Substitutions in a nanobody designed against an actinomycete methyltransferase domain

The target was a methyltransferase type 11 domain-containing protein from Actinomycetes.

Target sequence: MATLDDLGVPDRSVSGILAWYSIIHTAPEDVPGILGEFARCLPDGGSLLLGIFEGARVEPFPHAVTTAYFWSVEEISQRLADAGFRVEATESRVDPGNRPHAALRARRVHLDK

Starting nanobody, numbered sequentially along the chain: QVQLVESGGGLVQAGGSLRLSCAASGSISRIFFEGWYRQAPGKQRELVAAINSLGRTFYADSVKGRFTLSRDNAKNTVYLQMNSLKPEDTAVYYCNVETLRDYWGQGTQVTVSS

Predicted complex (target, then binder):
Amino acid sequence: MATLDDLGVPDRSVSGILAWYSIIHTAPEDVPGILGEFARCLPDGGSLLLGIFEGARVEPFPHAVTTAYFWSVEEISQRLADAGFRVEATESRVDPGNRPHAALRARRVHLDK
Amino acid sequence: QVQLVESGGGLVQAGGSLRLSCAASGSISRIFFEGWYRQAPGKQRELVAAINSLGRTFYADSVKGRFTLSRDNAKNTVYLQMNSLKPEDTAVYYCNVETLRDYWGQGTQVTVSS
Repeated sequence: MATLDDLGVPDRSVSGILAWYSIIHTAPEDVPGILGEFARCLPDGGSLLLGIFEGARVEPFPHAVTTAYFWSVEEISQRLADAGFRVEATESRVDPGNRPHAALRARRVHLDK
Repeated sequence: QVQLVESGGGLVQAGGSLRLSCAASGSISRIFFEGWYRQAPGKQRELVAAINSLGRTFYADSVKGRFTLSRDNAKNTVYLQMNSLKPEDTAVYYCNVETLRDYWGQGTQVTVSS
């Protein structure tokens, strides 16, 4: 059984990760462990696409039957940088009837051979 | 209006050493990475070394073991110690501070003669 902080794959074994709303119910203090596992699974220069609910800061809100969290682009970018990802692009959207959304495209920090 | 001031570049013989410095003229908040990129003629700018806010360092494979990045928090300065220099290290070296927006120095030339 895989969890976000233990994906059950070898180091550097995947070329990209799509994490679309996969961390929205994760307590902010647990996010670094998940991003660390993402970094482990990717080679240098590997891609991460992360989708989140966007707010002015990190804060909880009720969503479905459990707590979810808004993130500012700045705060999640800091957590990505701490885990060794460089954010290359962000896109923020507010679609009618939906909560604000941000997508971040990041790469595991590339170290040339 | 923060400026990054680079120093320490120049001409050096292969096998020699140089130390680059990058000092910020003011406070920059929410830094993701600080470090150095380089661009040789006809090539794209490439990351050389970076340090994140937790103090973890990242190096290009081509410079590992020869280059050392360090940070002096009290002086808002990062240093790149470049040892065992090779002609292929010849490039313009750019200091970078990455936040939601990037800050770049004007670049300093490093030329390694054979």

All structures and binding effects described here were predicted by computation, not measured.

In trial 1, the binder variant L to M at position 54 had lower predicted affinity than the starting design. L54, in CDR2, had rested against D82 of the target helix. The variant could not be placed reliably, leaving methionine's contacts unknown.

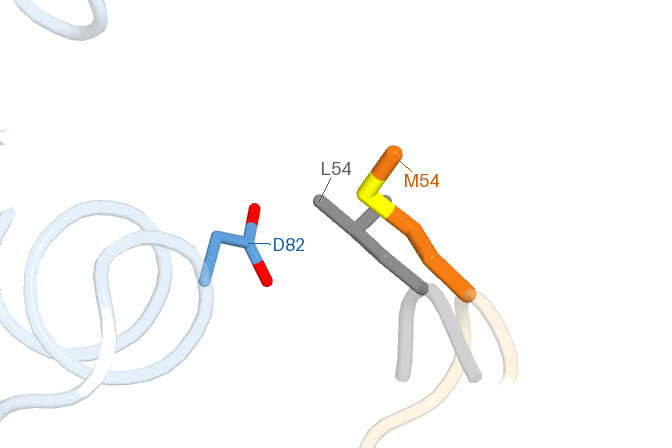
L to M at position 54 near target D82, overlaid on the earlier pose, with the old side chain gray, the new one orange and target residues blue. Only one of the repeated predictions is pictured each time, with dashes for its possible hydrogen bonds; the text counts only contacts that most of the models share.

Trial 2 concerned F to Y at position 33, which was predicted to hurt binding. This CDR1 ring had lain against target A81, F85 and R86, where the helix gives way to a strand. Tyrosine adds only a hydroxyl, but no dependable pose emerged to explain the decline.

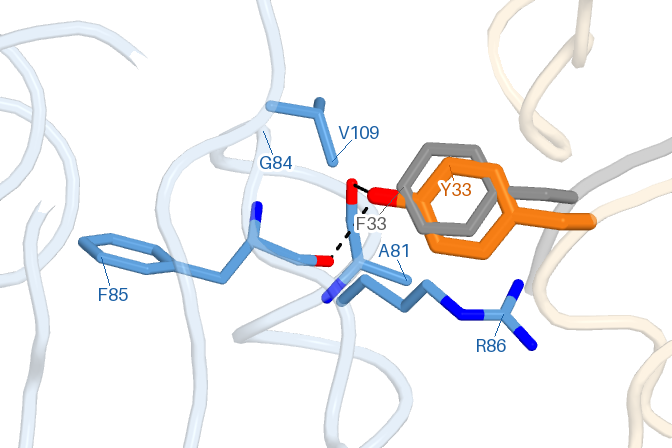
F to Y at position 33, with target A81, F85 and R86.

In trial 3, F to R at position 33 with F to L at position 58 decreased predicted affinity. The pair removed the rings contacting target A81, F85 and R86 and target G84 and V109, respectively. Arginine near target R86 might have been repelled, but the pose was uncertain and neither substitution was isolated.

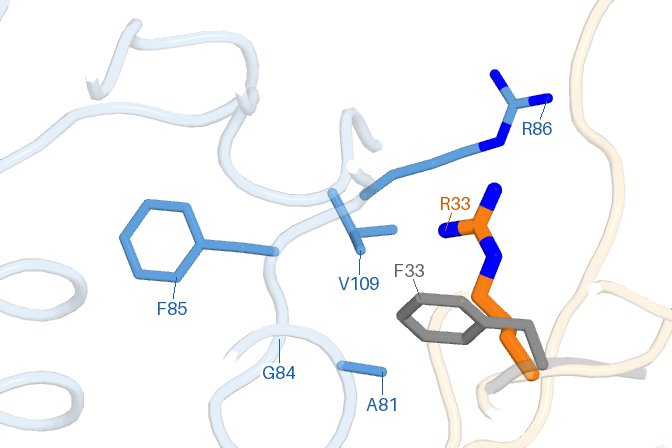
F to R at position 33, overlaid on the earlier pose, with target A81, F85 and R86.

Under the trial 4 variant, R to K at position 30 with F to L at position 58, predicted interaction was favoured. R30 had formed salt bridges with target E74 and E75, whereas lysine kept the E75 bridge and lay along E74, E75 and Q78. L58 traded target G84 for L111 while retaining V109, a plausible aliphatic match. Binder R56 also gained a hydrogen bond to the target K113 backbone. Both substitutions entered the running best.

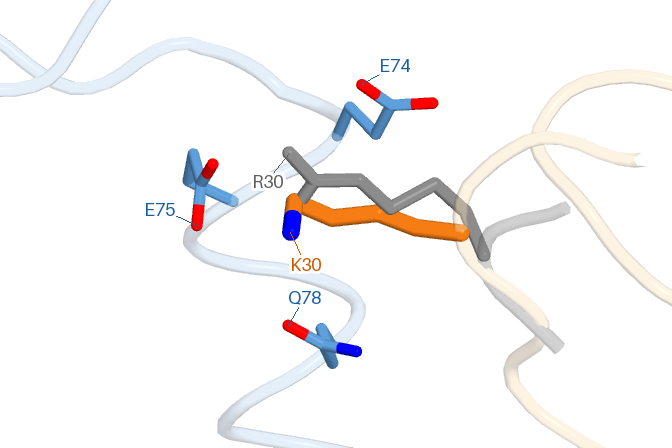
R to K at position 30, with target E74, E75 and Q78.

When trial 5 introduced F to V at position 33 and T to I at position 57, predicted binding declined sharply. Valine offered far less surface than the ring, and T57 had shared a backbone hydrogen bond with target D112. No reliable pose showed which substitution mattered.

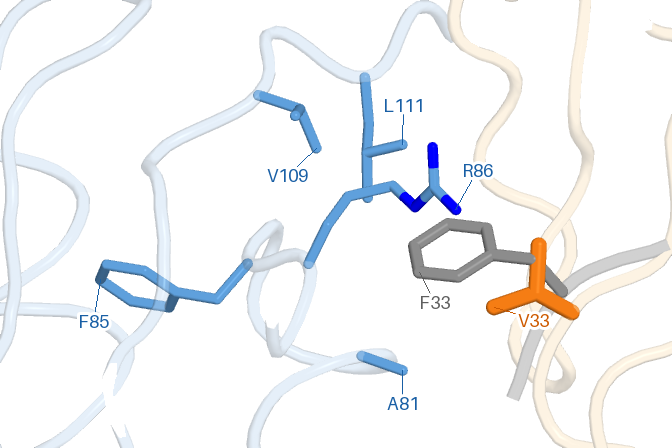
F to V at position 33, overlaid on the earlier pose, with target A81, F85 and R86.

In trial 6, the variant F to I at position 32 had much lower predicted affinity than the running best. F32 had covered target S77, Q78 and A81. The variant's placement was uncertain, but this lone substitution suggested that a branched side chain could not replace a flat ring along the helix.

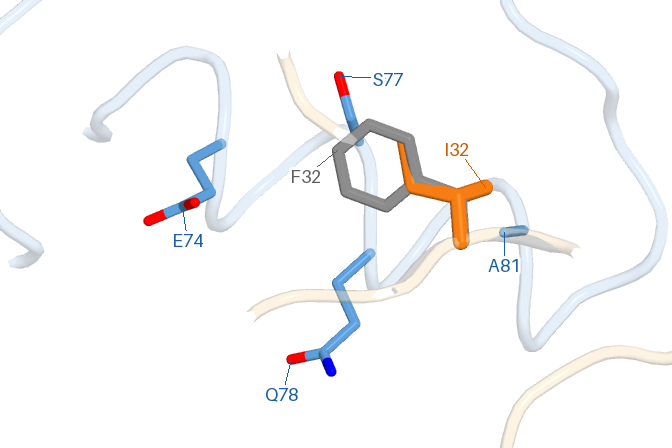
F to I at position 32, overlaid on the earlier pose, with target S77, Q78 and A81.

Trial 7 combined K to R at position 30 with F to Y at position 33, and was predicted to hurt binding. Arginine regained the salt bridge to target E74 but lay less broadly along the helix. Y33 hydrogen-bonded to the backbone of target A81 and F85 while losing the ring contact with F85. The added polar bonds thus brought no net benefit.

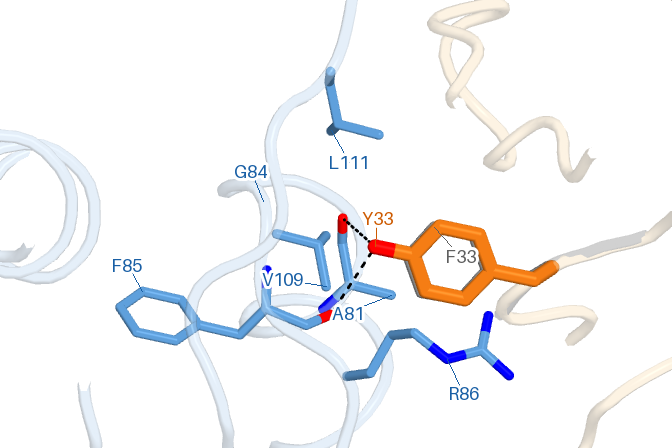
F to Y at position 33, with target A81, F85 and R86.

In trial 8, S to N at position 29, L to F at position 54 and L to V at position 58 greatly decreased predicted affinity. S29 had only grazed target E74. Phenylalanine may have crowded target D82, or valine fallen short of target V109 and L111, but the complex was too uncertain to tell.

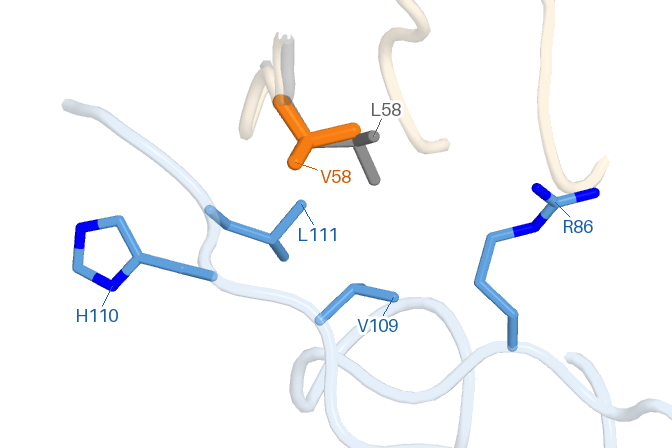
L to V at position 58, overlaid on the earlier pose, with target V109 and L111.

Under the trial 9 variant, L to Y at both positions 54 and 100, predicted interaction was strongly disfavoured. L54 had contacted target D82, and L100, in CDR3, target V73 and E74. The larger rings may have fitted poorly, although no trustworthy pose was obtained.

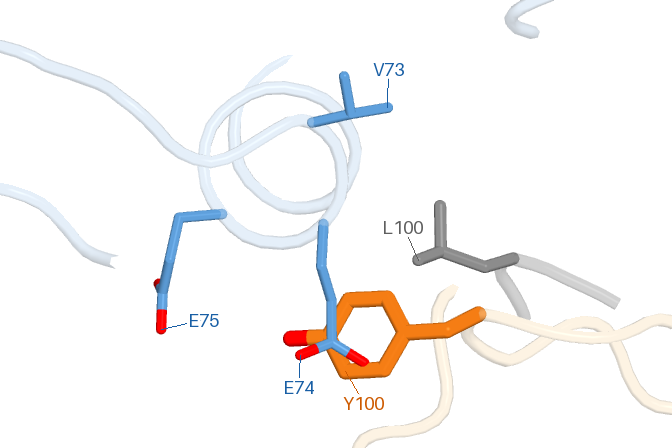
L to Y at position 100, overlaid on the earlier pose, with target V73 and E74.

When trial 10 introduced K to R at position 30, F to Y at position 33 and R to K at position 56, predicted binding declined steeply. R56 had hydrogen-bonded to the backbone of target L111 and K113. Trial 7 had fared less badly without the lysine, suggesting that it replaced those bonds poorly, though the pose was unresolved.

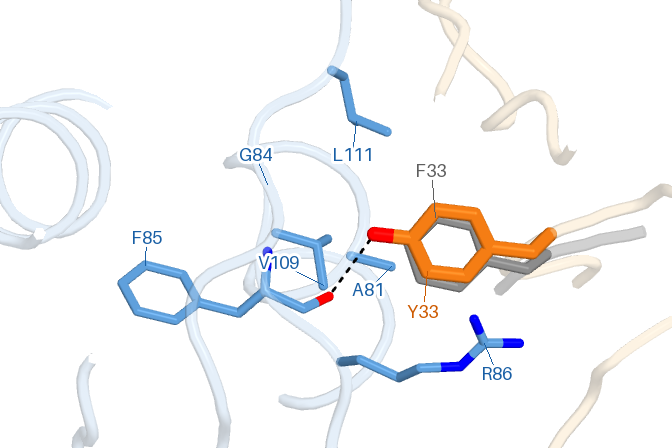
F to Y at position 33, with target A81, F85 and R86.

In trial 11, the variant with F to L at position 33, T to S at position 57 and L to P at position 100 had far lower predicted affinity. It altered residues facing the target's helix–strand junction, D112 and V73, respectively. Ring loss or a proline-constrained CDR3 could have contributed, but the variant had no convincing placement.

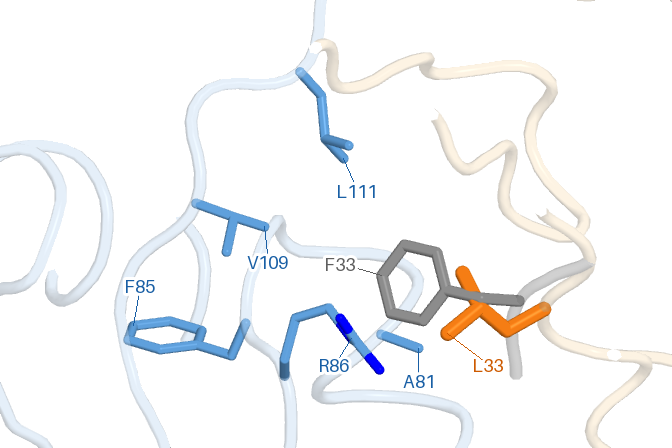
F to L at position 33, overlaid on the earlier pose, with target A81, F85 and R86.

Trial 12 paired N to R at position 52 with R to F at position 56, and was predicted to hurt binding severely. N52 had hydrogen-bonded to the backbone of target A81, and R56 to that of target L111 and K113. Arginine is much longer than asparagine, and phenylalanine's side chain cannot donate such bonds, but the new contacts remained undetermined.

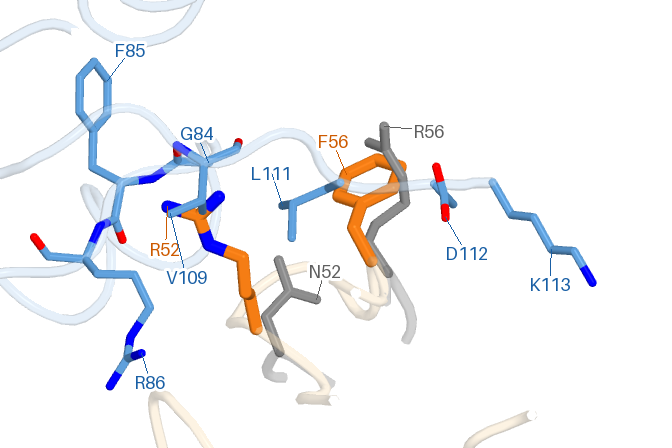
R to F at position 56 and N to R at position 52, overlaid on the earlier pose, with target F85, R86, L111 and K113.

In trial 13, Y to F at position 59 left predicted affinity about the same. Either ring only brushed target D112, so the hydroxyl appeared dispensable. The running best kept tyrosine.

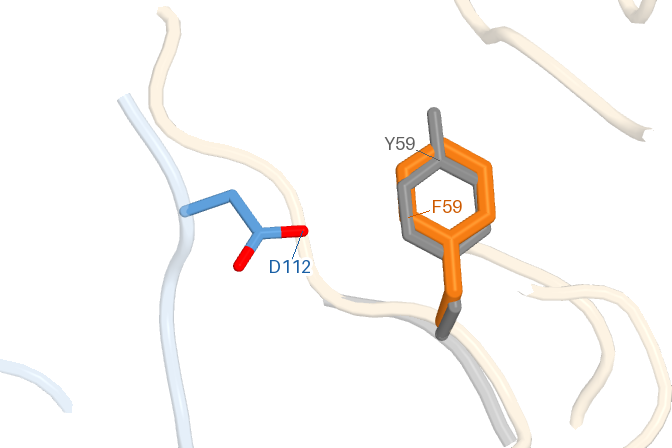
Y to F at position 59, with target D112.

Under the trial 14 variant, F to Y at position 33 alone, predicted interaction was favoured. Y33 retained the ring contacts with target A81, F85 and R86 and added hydrogen bonds to the A81 and F85 backbone. Its benefit apparently depended on context, since trial 2 had carried R30 and F58, and trial 7 differed only in having R30. Y33 joined the running best.

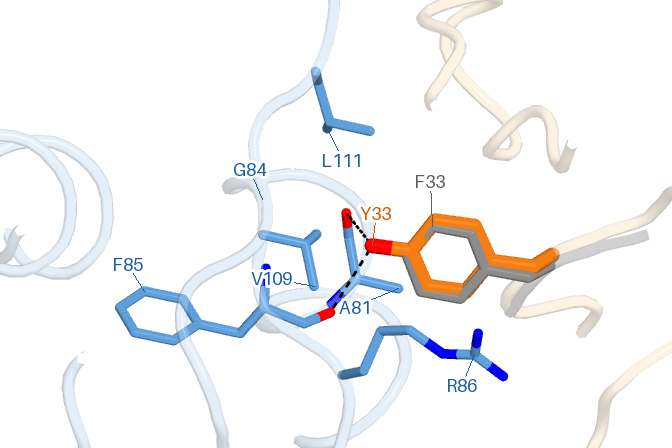
F to Y at position 33, with target A81, F85 and R86.

When trial 15 introduced S to G at position 53, predicted binding declined. Serine had hydrogen-bonded to target D82, which glycine scarcely reached. Losing a hydroxyl suited to that carboxylate was the likely cause.

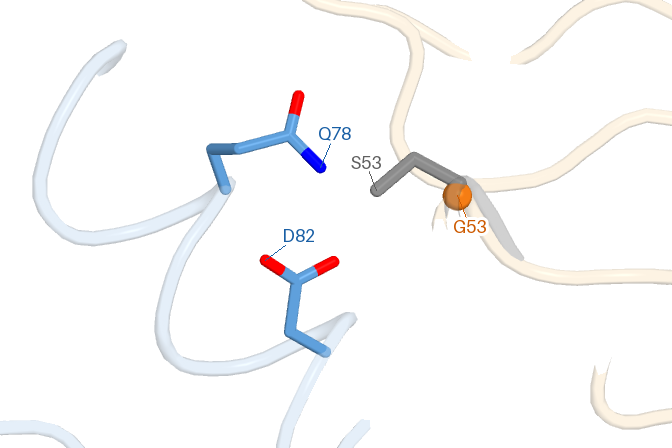
S to G at position 53, with target Q78 and D82.

In trial 16, the variant with S to R at position 29, R to G at position 56 and L to M at position 58 had higher predicted affinity. R29 made no persistent target contact. R56, by then only resting on target L111, gave way to a glycine that skimmed L111 and D112. Flexible M58 kept target V109 and L111 and also reached R86, a possible source of the gain, though no substitution was isolated. All three were carried forward.

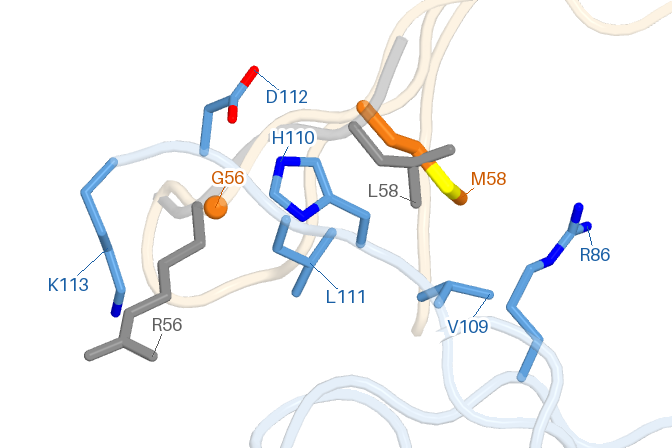
L to M at position 58 and R to G at position 56, with target R86, V109, L111 and D112.

Trial 17 combined K to R at position 30 with G to K at position 55, and was predicted to hurt binding greatly. Arginine kept the contacts with target E74 and E75 but approached the positive target R79, suggesting repulsion. K55, like glycine, had only marginal contact with target D112, and binder S53 lost its hydrogen bond to target Q78.

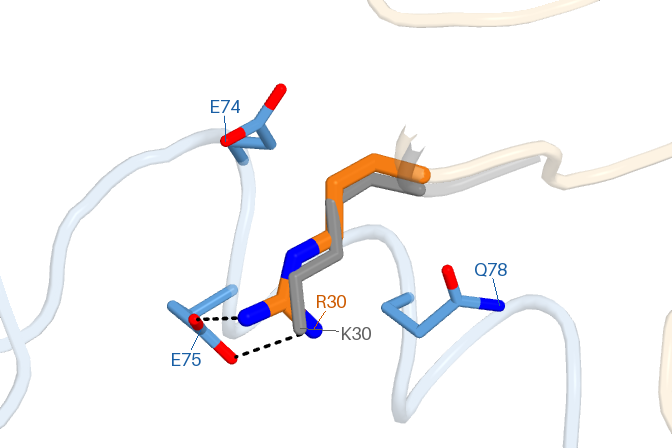
K to R at position 30, with target E74, E75 and Q78.

The best design overall came from trial 16 and carried R29, K30, Y33, G56 and M58. Its predicted binding was far better than that of the starting design, and its interface was modelled with moderate confidence.

Final sequence: QVQLVESGGGLVQAGGSLRLSCAASGSIRKIFYEGWYRQAPGKQRELVAAINSLGGTMYADSVKGRFTLSRDNAKNTVYLQMNSLKPEDTAVYYCNVETLRDYWGQGTQVTVSS

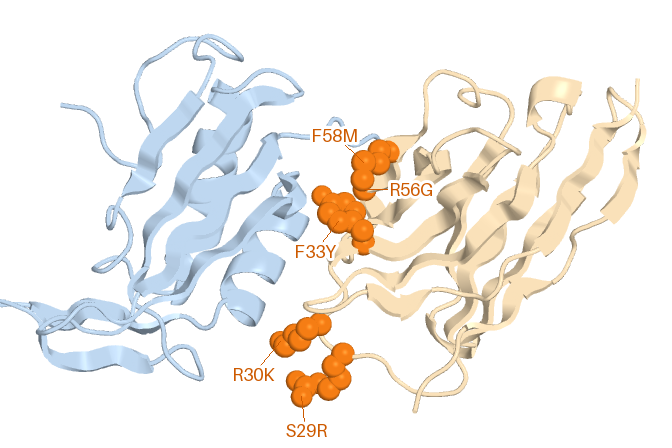
The final complex, with the target pale blue, the binder pale orange and side chains differing from the start as orange spheres.

Along the target helix, the predictions favoured lysine at binder position 30 against E75, phenylalanine at 32 across S77, Q78 and A81, and leucine at 54 beside D82. Small polar binder residues supplied hydrogen bonds, N52 to the target A81 backbone and S53 to target Q78 and D82. At the helix–strand junction, position 33 was best served by tyrosine bonding to the target backbone, given K30 and an aliphatic residue at 58. Leucine or methionine at 58 suited target V109 and L111. Binder Y37 and E98 engaged target R86, and the backbone of binder I31 bonded to target Q78, although these positions were never varied. Binder T57 made a backbone bond to target D112.

The predictions argued against isoleucine at 32, glycine at 53, methionine at 54, and arginine at 30 alongside Y33. Non-aromatic residues at 33 and aromatic residues at 54 also appeared only in poorer variants, but always with other substitutions, so the case against them was less certain.